Biochemist: This site on a VOC domain-containing protein from Pseudomonadota mixes aromatic and aliphatic side chains with charges, amides and backbone groups, spread over strands and loops. A binder has to cover the greasy parts while compensating any polar groups it takes out of water.

The target sequence is: MAIDHVSVGVTNIRRSKAFYDAALAPLGLAPVYPVEVNGQLVGVGYGEPNKPSFWIQLPINGQPASMGNGVHIAFRATTREAVDAFYLAAIELGGIEDGRPGLRTEYHPDYYGAFVRDPDGNKIEACSHLHE

The starting design, a 66-residue minibinder, is: IDKNIPYDEALAYVDEFARQVEEAGVEDDGIPFQLSNIRQGVREGADVAYKVAVLEDAMRHFEAAQ

Predicted starting complex, target first:
């Protein structure tokens, strides 16, 4: 895989942790690297043990977090059920729908994906390429 | 580490810690990410004390991984 890791800025780390813990669990990504400053959580790395590949953080420069227009991060799902679970968990935890789970046959016949915005407006996607 | 140190001294701590991490061969990929994040923040002129605190958190992860 060419991308080593991705980071997004958030404005409320605990709110975003609740969102991503729930949304990413069906995709097999766990919170594996908490970042604490003076006993306060300021960032979380998600992934497999010792391999945090997706990060949320309060921006290190102290400026307000912002999202980039036209940026989105797609997570690989192993099943369509996992895509559905990602979407439902994300919506329940304050995400905003940006593409309901479904086939995207304009990409290829088995592409099944869902799109949401996190609480700060960062666009995220879960997708499965597998035939079911 | 003294959180009221000059910018150049903070970078020296980052550089020395980076060498130790590389020499130890630690498998926690979060540590290199935080070092990169800290360097980015220092270049952007953010609060040195905050960055030193993030570096100290990375040092704790390094100690735990050994």
């Amino acid at each position: 895989m060419a991308i080593d890791h991705v980071s997004v800025g958030v404005t409320n780390i605990r709110r975003s942790k609740a969102f991503y813990d729930a949304a990413l669990a069906p995709l097999g990504l766990a919170p594996v690297y908490p970042v604490e400053v003076n006993g306060q959580l300021v960032g979380v790395g998600y992934g497999e043990p010792n391999k945090p590949s997706f990060w949320i953080q309060l921006p290190i420069n102290g400026q307000p977090a912002s999202m980039g227009n036209g940026v989105h991060i797609a997570f690989r799902a192993t099943t369509r059920e996992a895509v559905d679970a990602f979407y439902l968990a994300a919506i329940e935890l304050g995400g905003i729908e940006d593409g309901r789970p479904g086939l995207r046959t304009e990409y290829h016949p088995d592409y099944y994906g869902a799109f949401v915005r996190d609480p700060d407006g960062n666009k995220i996607e879960a997708c499965s390429h597998l035939h079911e | 580490i003294d959180k009221n140190i000059p910018y150049d001294e903070a970078l020296a701590y980052v550089d020395e810690f980076a060498r130790q991490v590389e020499e130890a061969g630690v498998e926690d990929d979060g540590i290199p990410f935080q070092l990169s994040n800290i360097r980015q923040g220092v270049r952007e002129g953010a609060d040195v004390a905050y960055k030193v605190a993030v570096l100290e958190d990375a040092m704790r992860h390094f100690e735990a991984a050994q």

What evidence do we have?

Structural biologist: Every structure and binding outcome here is a computational prediction, with nothing measured. Each mutant is made from the best design so far, the incumbent, and compared with it.

Biochemist: What does D57L do in the binder's helix 3?

Structural biologist: Its predicted effect is negative. Leucine replaces a carboxylate with hydrocarbon, but neither this mutant nor the starting design can be placed reliably on the target, so contacts cannot explain the result. We keep the starting design.

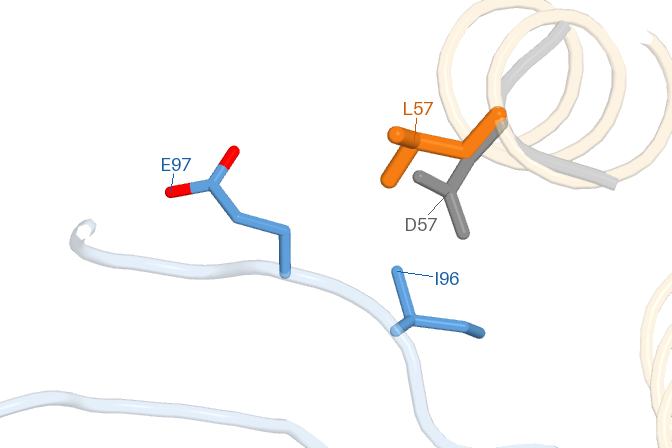
D57L near target I96 and E97, with the old binder overlaid on the new pose, the old side chain gray, the new one orange and target residues blue. These views use one predicted model apiece and draw its polar contacts as dashes; the discussion ignores those that don't recur across predictions.

Biochemist: And E27D, in the loop after the binder's helix 1?

Structural biologist: The prediction is essentially neutral. The side chain shortens and keeps its charge, and the binder's placement stays uncertain. The mutation is not kept.

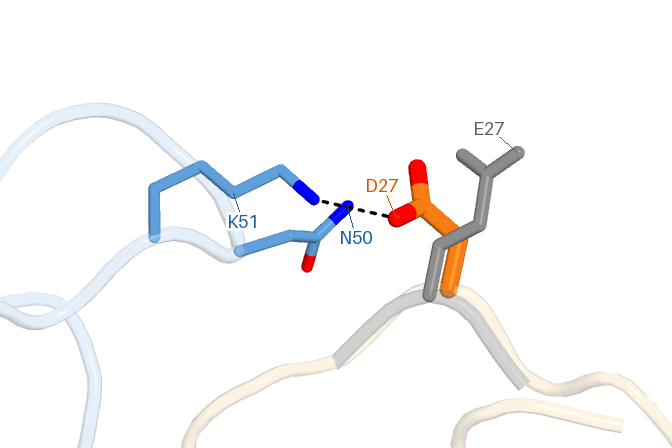
E27D on the binder, with target N50 and K51.

Biochemist: What about reversing a charge in helix 1 with E22K?

Structural biologist: Again there is no appreciable predicted effect. Neither glutamate nor lysine gives a trustworthy model of the complex, and the starting design remains the incumbent.

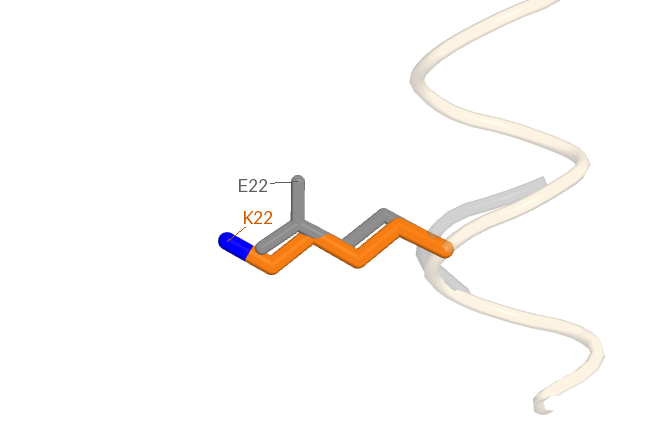
E22K on the binder, with no target residue near enough to draw.

Biochemist: Back in the binder's loop, how does D28N fare?

Structural biologist: The predicted effect is positive, and this mutant becomes the incumbent. The binder now has a credible placement, with its N28 resting against target Y33. An amide may be easier to hold beside that ring than a similarly sized carboxylate, but without a reliable earlier structure that is only a tentative reading.

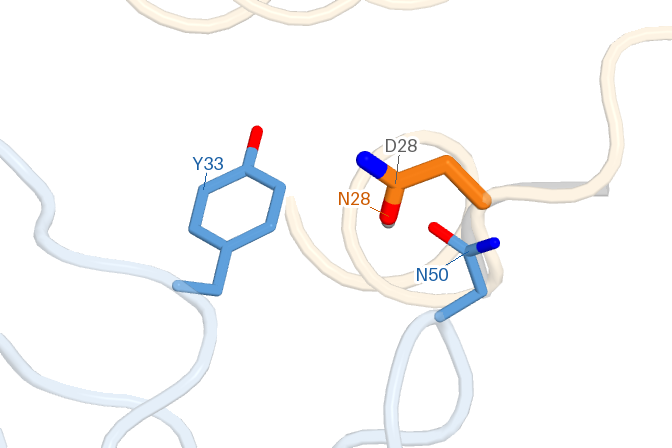
D28N on the binder, with target Y33 and N50.

Biochemist: What comes of A10L+D29E?

Structural biologist: A large positive predicted effect, so both are carried forward. Binder position 10, in helix 1, makes no consistent target contact as either residue. In helix 2, binder E29 does what D29 does: it makes a backbone-to-backbone hydrogen bond with target N50 and lies against target K51, forming a salt bridge. These unchanged contacts don't explain the gain. Glutamate generally suits helices better and leucine might support the fold, but neither can be credited alone.

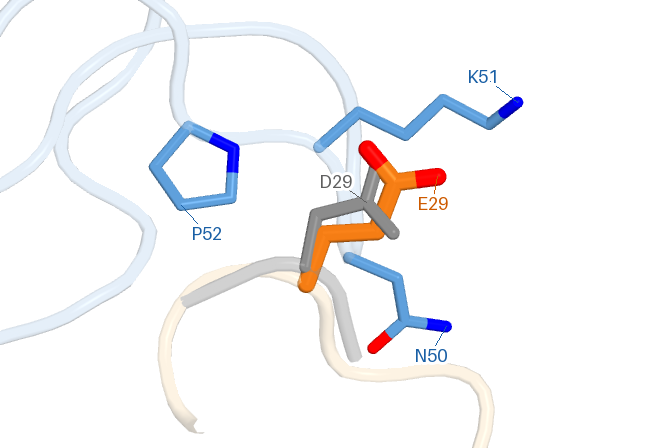
D29E on the binder, with target N50, K51 and P52.

Biochemist: How about D57S?

Structural biologist: This one is predicted to be negative, and the incumbent stands. Binder D57 nestles against target V35 and E36 and hydrogen-bonds to the E36 backbone. Serine keeps the bond but loses the packing, although binder Q34 gains contact with target V35. The smaller side chain probably covers this strand too poorly.

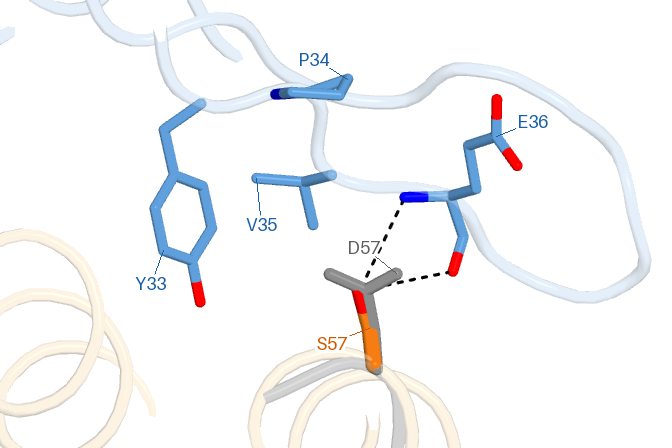
D57S on the binder, with target Y33, P34, V35 and E36.

Biochemist: What happens with K51L, also in helix 3?

Structural biologist: The predicted effect is strongly positive, and the mutation is kept. Both lysine and leucine contact target I60, but leucine plausibly suits that aliphatic partner better because it brings no charge. The interface also shifts: binder I31 meets target Y33, while binder Q34 hydrogen-bonds to that tyrosine and trades contact with target W55 for V35. Binder Y50 leaves target V42. Some of the gain may come from this rearrangement.

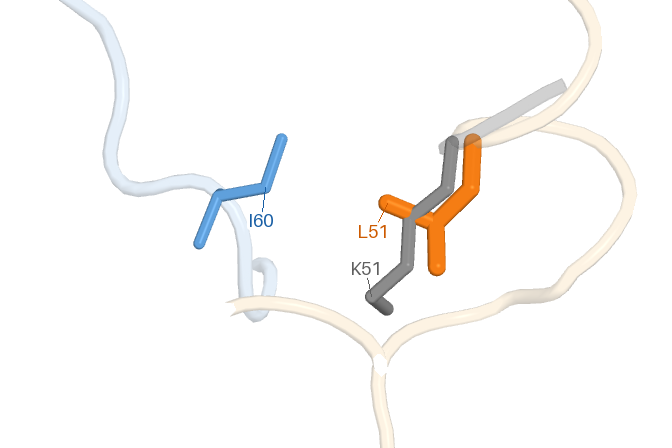
K51L on the binder, with target I60.

Biochemist: And F17L+N28D?

Structural biologist: Together they come out about neutral in the prediction, and neither is adopted. Binder position 17, in helix 1, has no persistent target contact either way, and position 28 lies against target Y33 as either amide or acid. So the earlier benefit of D28N seems to depend on context, unless F17L masks a cost here.

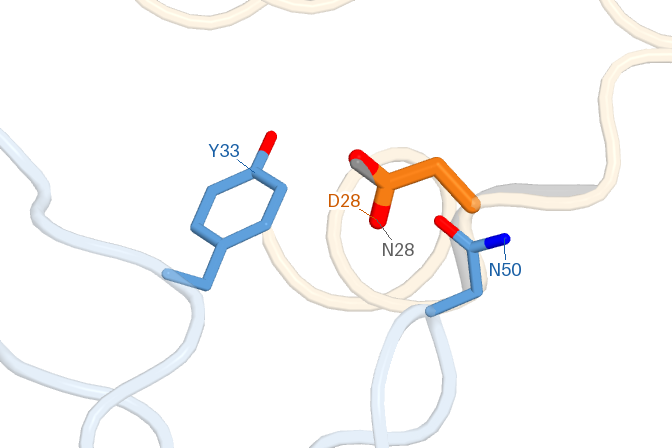
N28D on the binder, with target Y33 and N50.

Biochemist: Where does E29R+D57M land?

Structural biologist: Its predicted effect is strongly negative, so it is dropped. In the incumbent, binder E29 sits near the like charge of target D4. Arginine removes that pairing and keeps the backbone bond to target N50, but loses contact with target K51, perhaps through repulsion. Binder M57 still touches target V35 but gives up the packing and backbone hydrogen bond with target E36.

Binder R60 also loses its bond to that backbone, binder I31 its contact with target Y33, and binder Q34 its hydrogen bond to that tyrosine. Binder Q34 and Y50 return to target W55 and V42, respectively. Either mutation could be responsible.

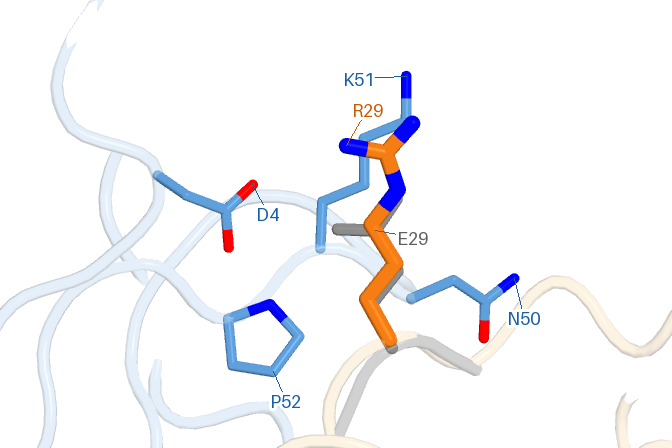
E29R on the binder, with target D4, N50, K51 and P52.

Biochemist: What does N28H+D57I give?

Structural biologist: Another large negative predicted effect, leaving the incumbent in place. Binder H28 stays against target Y33 and adds packing and a hydrogen bond with target N50. Binder I57, however, only grazes target Y33, P34 and E36, without aspartate's backbone bond or close fit. Binder I31 leaves target Y33, binder Q34 exchanges its Y33 hydrogen bond and V35 contact for target W55, and binder Y50 regains target V42. The losses make D57I the likelier cause, though this mutant doesn't isolate it.

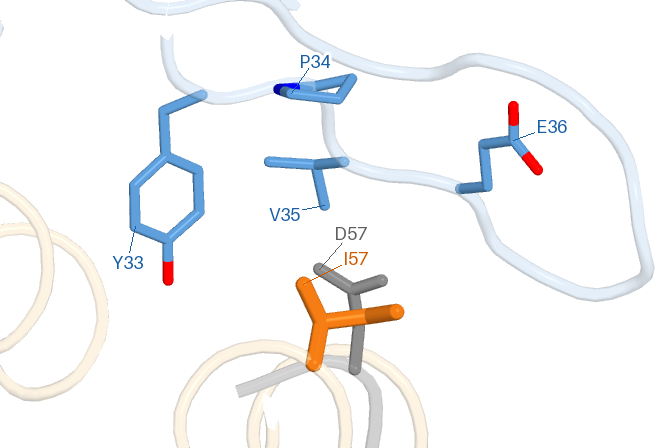
D57I on the binder, with target Y33, P34, V35 and E36.

Biochemist: And E44K+D57L?

Structural biologist: The prediction is sharply negative, and neither mutation survives. In the incumbent, binder E44 in helix 2 touches and hydrogen-bonds to target N61, while binder D57 holds target V35 and E36. The mutant has no dependable placement at all. Changing both acids may remove separate anchors, and it also makes the binder's net charge more positive.

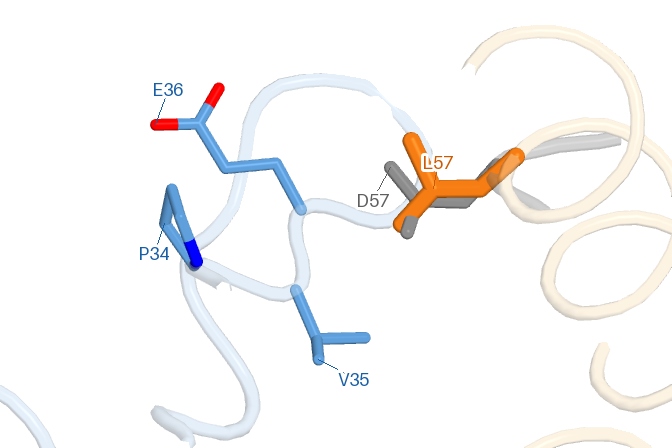
D57L on the binder, with target P34, V35 and E36.

Biochemist: What does Q34F do in helix 2?

Structural biologist: It has a negative predicted effect, so glutamine stays. Binder Q34 lies against target Y33 and V35 and hydrogen-bonds to the tyrosine. Phenylalanine keeps target V35 and reaches W55 but loses Y33, and neighbouring binder F33 loses target S7. A new aromatic contact apparently doesn't repay the loss of the amide's interactions.

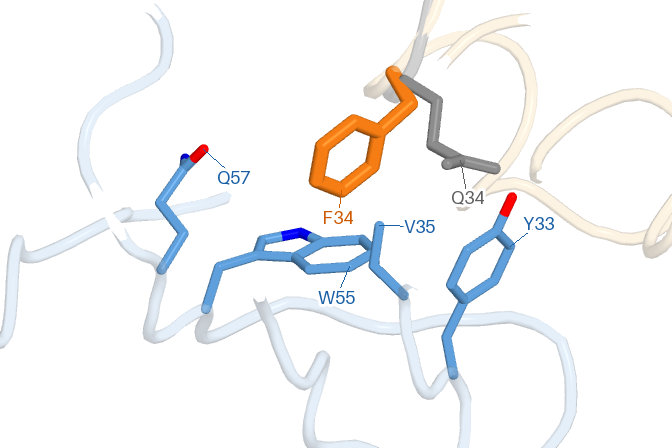
Q34F on the binder, with target Y33, V35, W55 and Q57.

Biochemist: How does N28Q+V54Y compare?

Structural biologist: Here the predicted effect is positive, giving a new incumbent. The longer binder Q28 keeps target Y33, reaches N50 and hydrogen-bonds to the backbone of target P49. In helix 3, binder V54 only brushes target V37 and I60, whereas tyrosine settles against both and V35 as well. Binder I31 gains a backbone hydrogen bond to target Y33, while binder N37 loses target I60 and binder A53 loses target V37. Both larger side chains plausibly bridge gaps, but their contributions can't be separated.

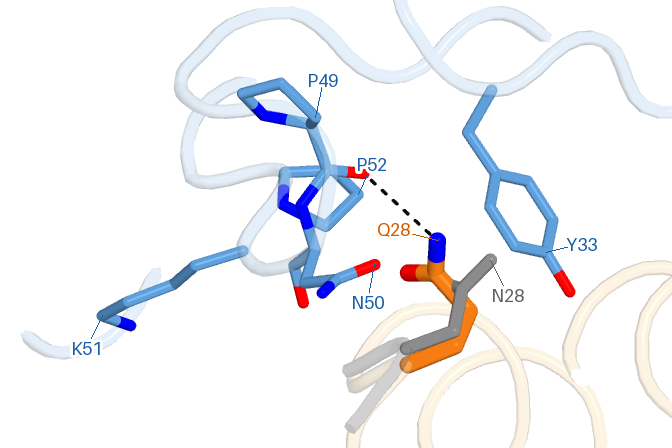
N28Q on the binder, with target Y33, P49, N50, K51 and P52.

Biochemist: What about F33L in the binder's helix 2?

Structural biologist: The predicted effect is roughly nil, and phenylalanine is retained. Binder F33 contacts target H5, S7 and W55. Leucine keeps H5 and W55, and binder N37 regains target I60. This suggests that hydrophobic bulk can serve here without an aromatic ring.

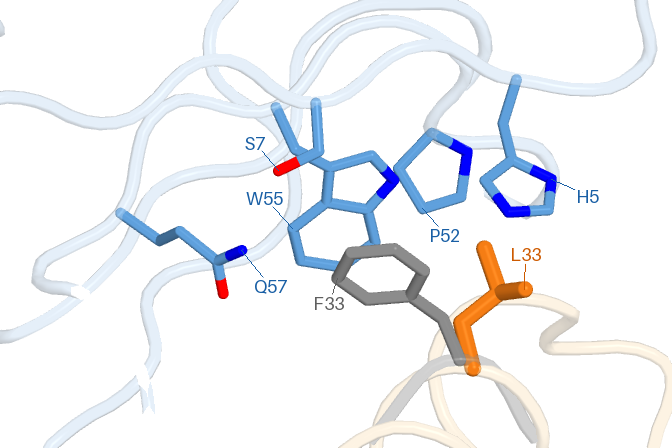
F33L on the binder, with target H5, S7, P52, W55 and Q57.

Biochemist: And Q34L+H61F?

Structural biologist: That pair is predicted to be strongly negative and is discarded. Binder L34 keeps target Y33 and V35 and adds W55, but cannot make glutamine's hydrogen bond to the tyrosine. In helix 3, binder H61 rests on target Y33 and P34 and hydrogen-bonds to the P34 backbone; phenylalanine retains only the Y33 contact. Binder I31 also loses its backbone bond to target Y33, and binder D57 its contact with target V35. The two polar side chains probably help align the binder along this strand.

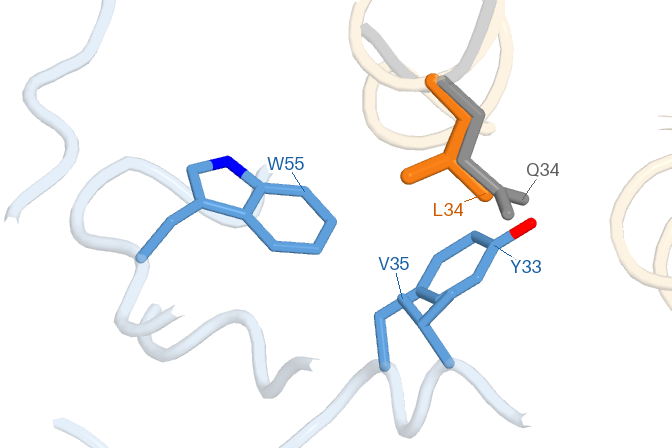
Q34L on the binder, with target Y33, V35 and W55.

Biochemist: What does H61I do by itself?

Structural biologist: Its predicted effect is negative, so histidine stays. Isoleucine still touches target Y33 but loses both the packing and the backbone hydrogen bond with target P34. As phenylalanine shows the same losses, histidine's combination of a flat ring and polar nitrogens seems to matter.

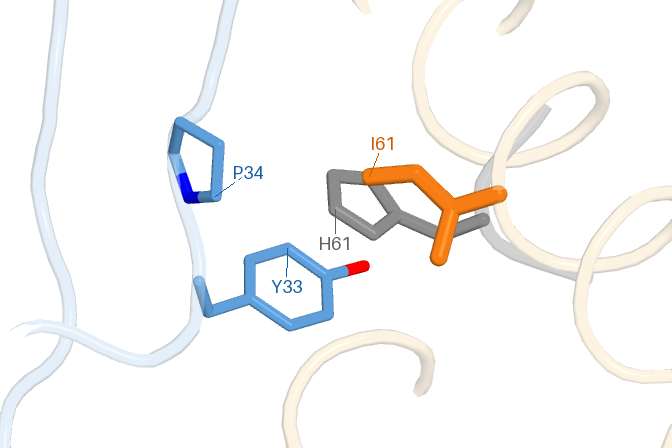
H61I on the binder, with target Y33 and P34.

Biochemist: Which design is best overall?

Structural biologist: The one carrying A10L+D28Q+D29E+K51L+V54Y relative to the start. Its predicted improvement is large, and its interface is modelled with confidence.

Its sequence is: IDKNIPYDELLAYVDEFARQVEEAGVEQEGIPFQLSNIRQGVREGADVAYLVAYLEDAMRHFEAAQ

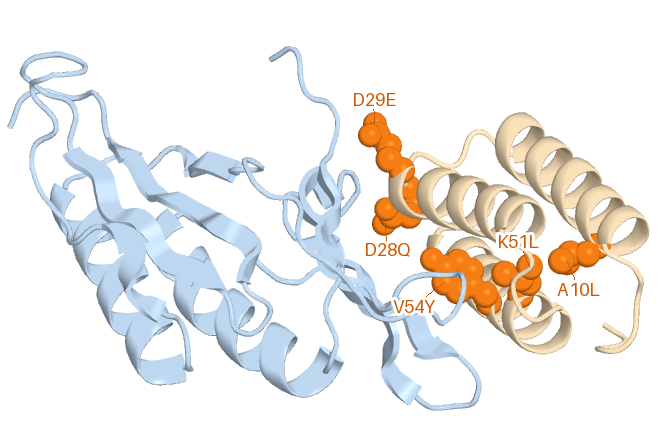
The final complex, with the target pale blue, the binder pale orange and side chains that differ from the start as orange spheres.

Biochemist: So what does this target want from a binder?

Structural biologist: The predictions favor hydrophobic cover for target V35, V37 and I60, supplied collectively by binder Y50, L51 and Y54, and either phenylalanine or leucine at binder position 33 against target H5 and W55.

Along the target strand from Y33 to E36, they favor side chains that both fit closely and hydrogen-bond: binder Q34 to target Y33, binder H61 to the target P34 backbone, and binder D57 to the target E36 backbone. The backbone of binder I31 also bonds to target Y33. Around these, binder Q28 and E29 meet the target loop from P49 to K51, and binder N37 and E44 bond to target Q57 and N61, respectively, although their individual worth is untested.

The predictions argue against shrinking binder D57 to serine or putting hydrocarbon side chains at binder positions 34, 57 or 61, even where that adds a contact. Charge reversal at binder 29 or 44 is suspect too, but appears only alongside a mutation at 57. The favored binder puts hydrophobic bulk on the aliphatic patch and keeps its polar partners for the strand.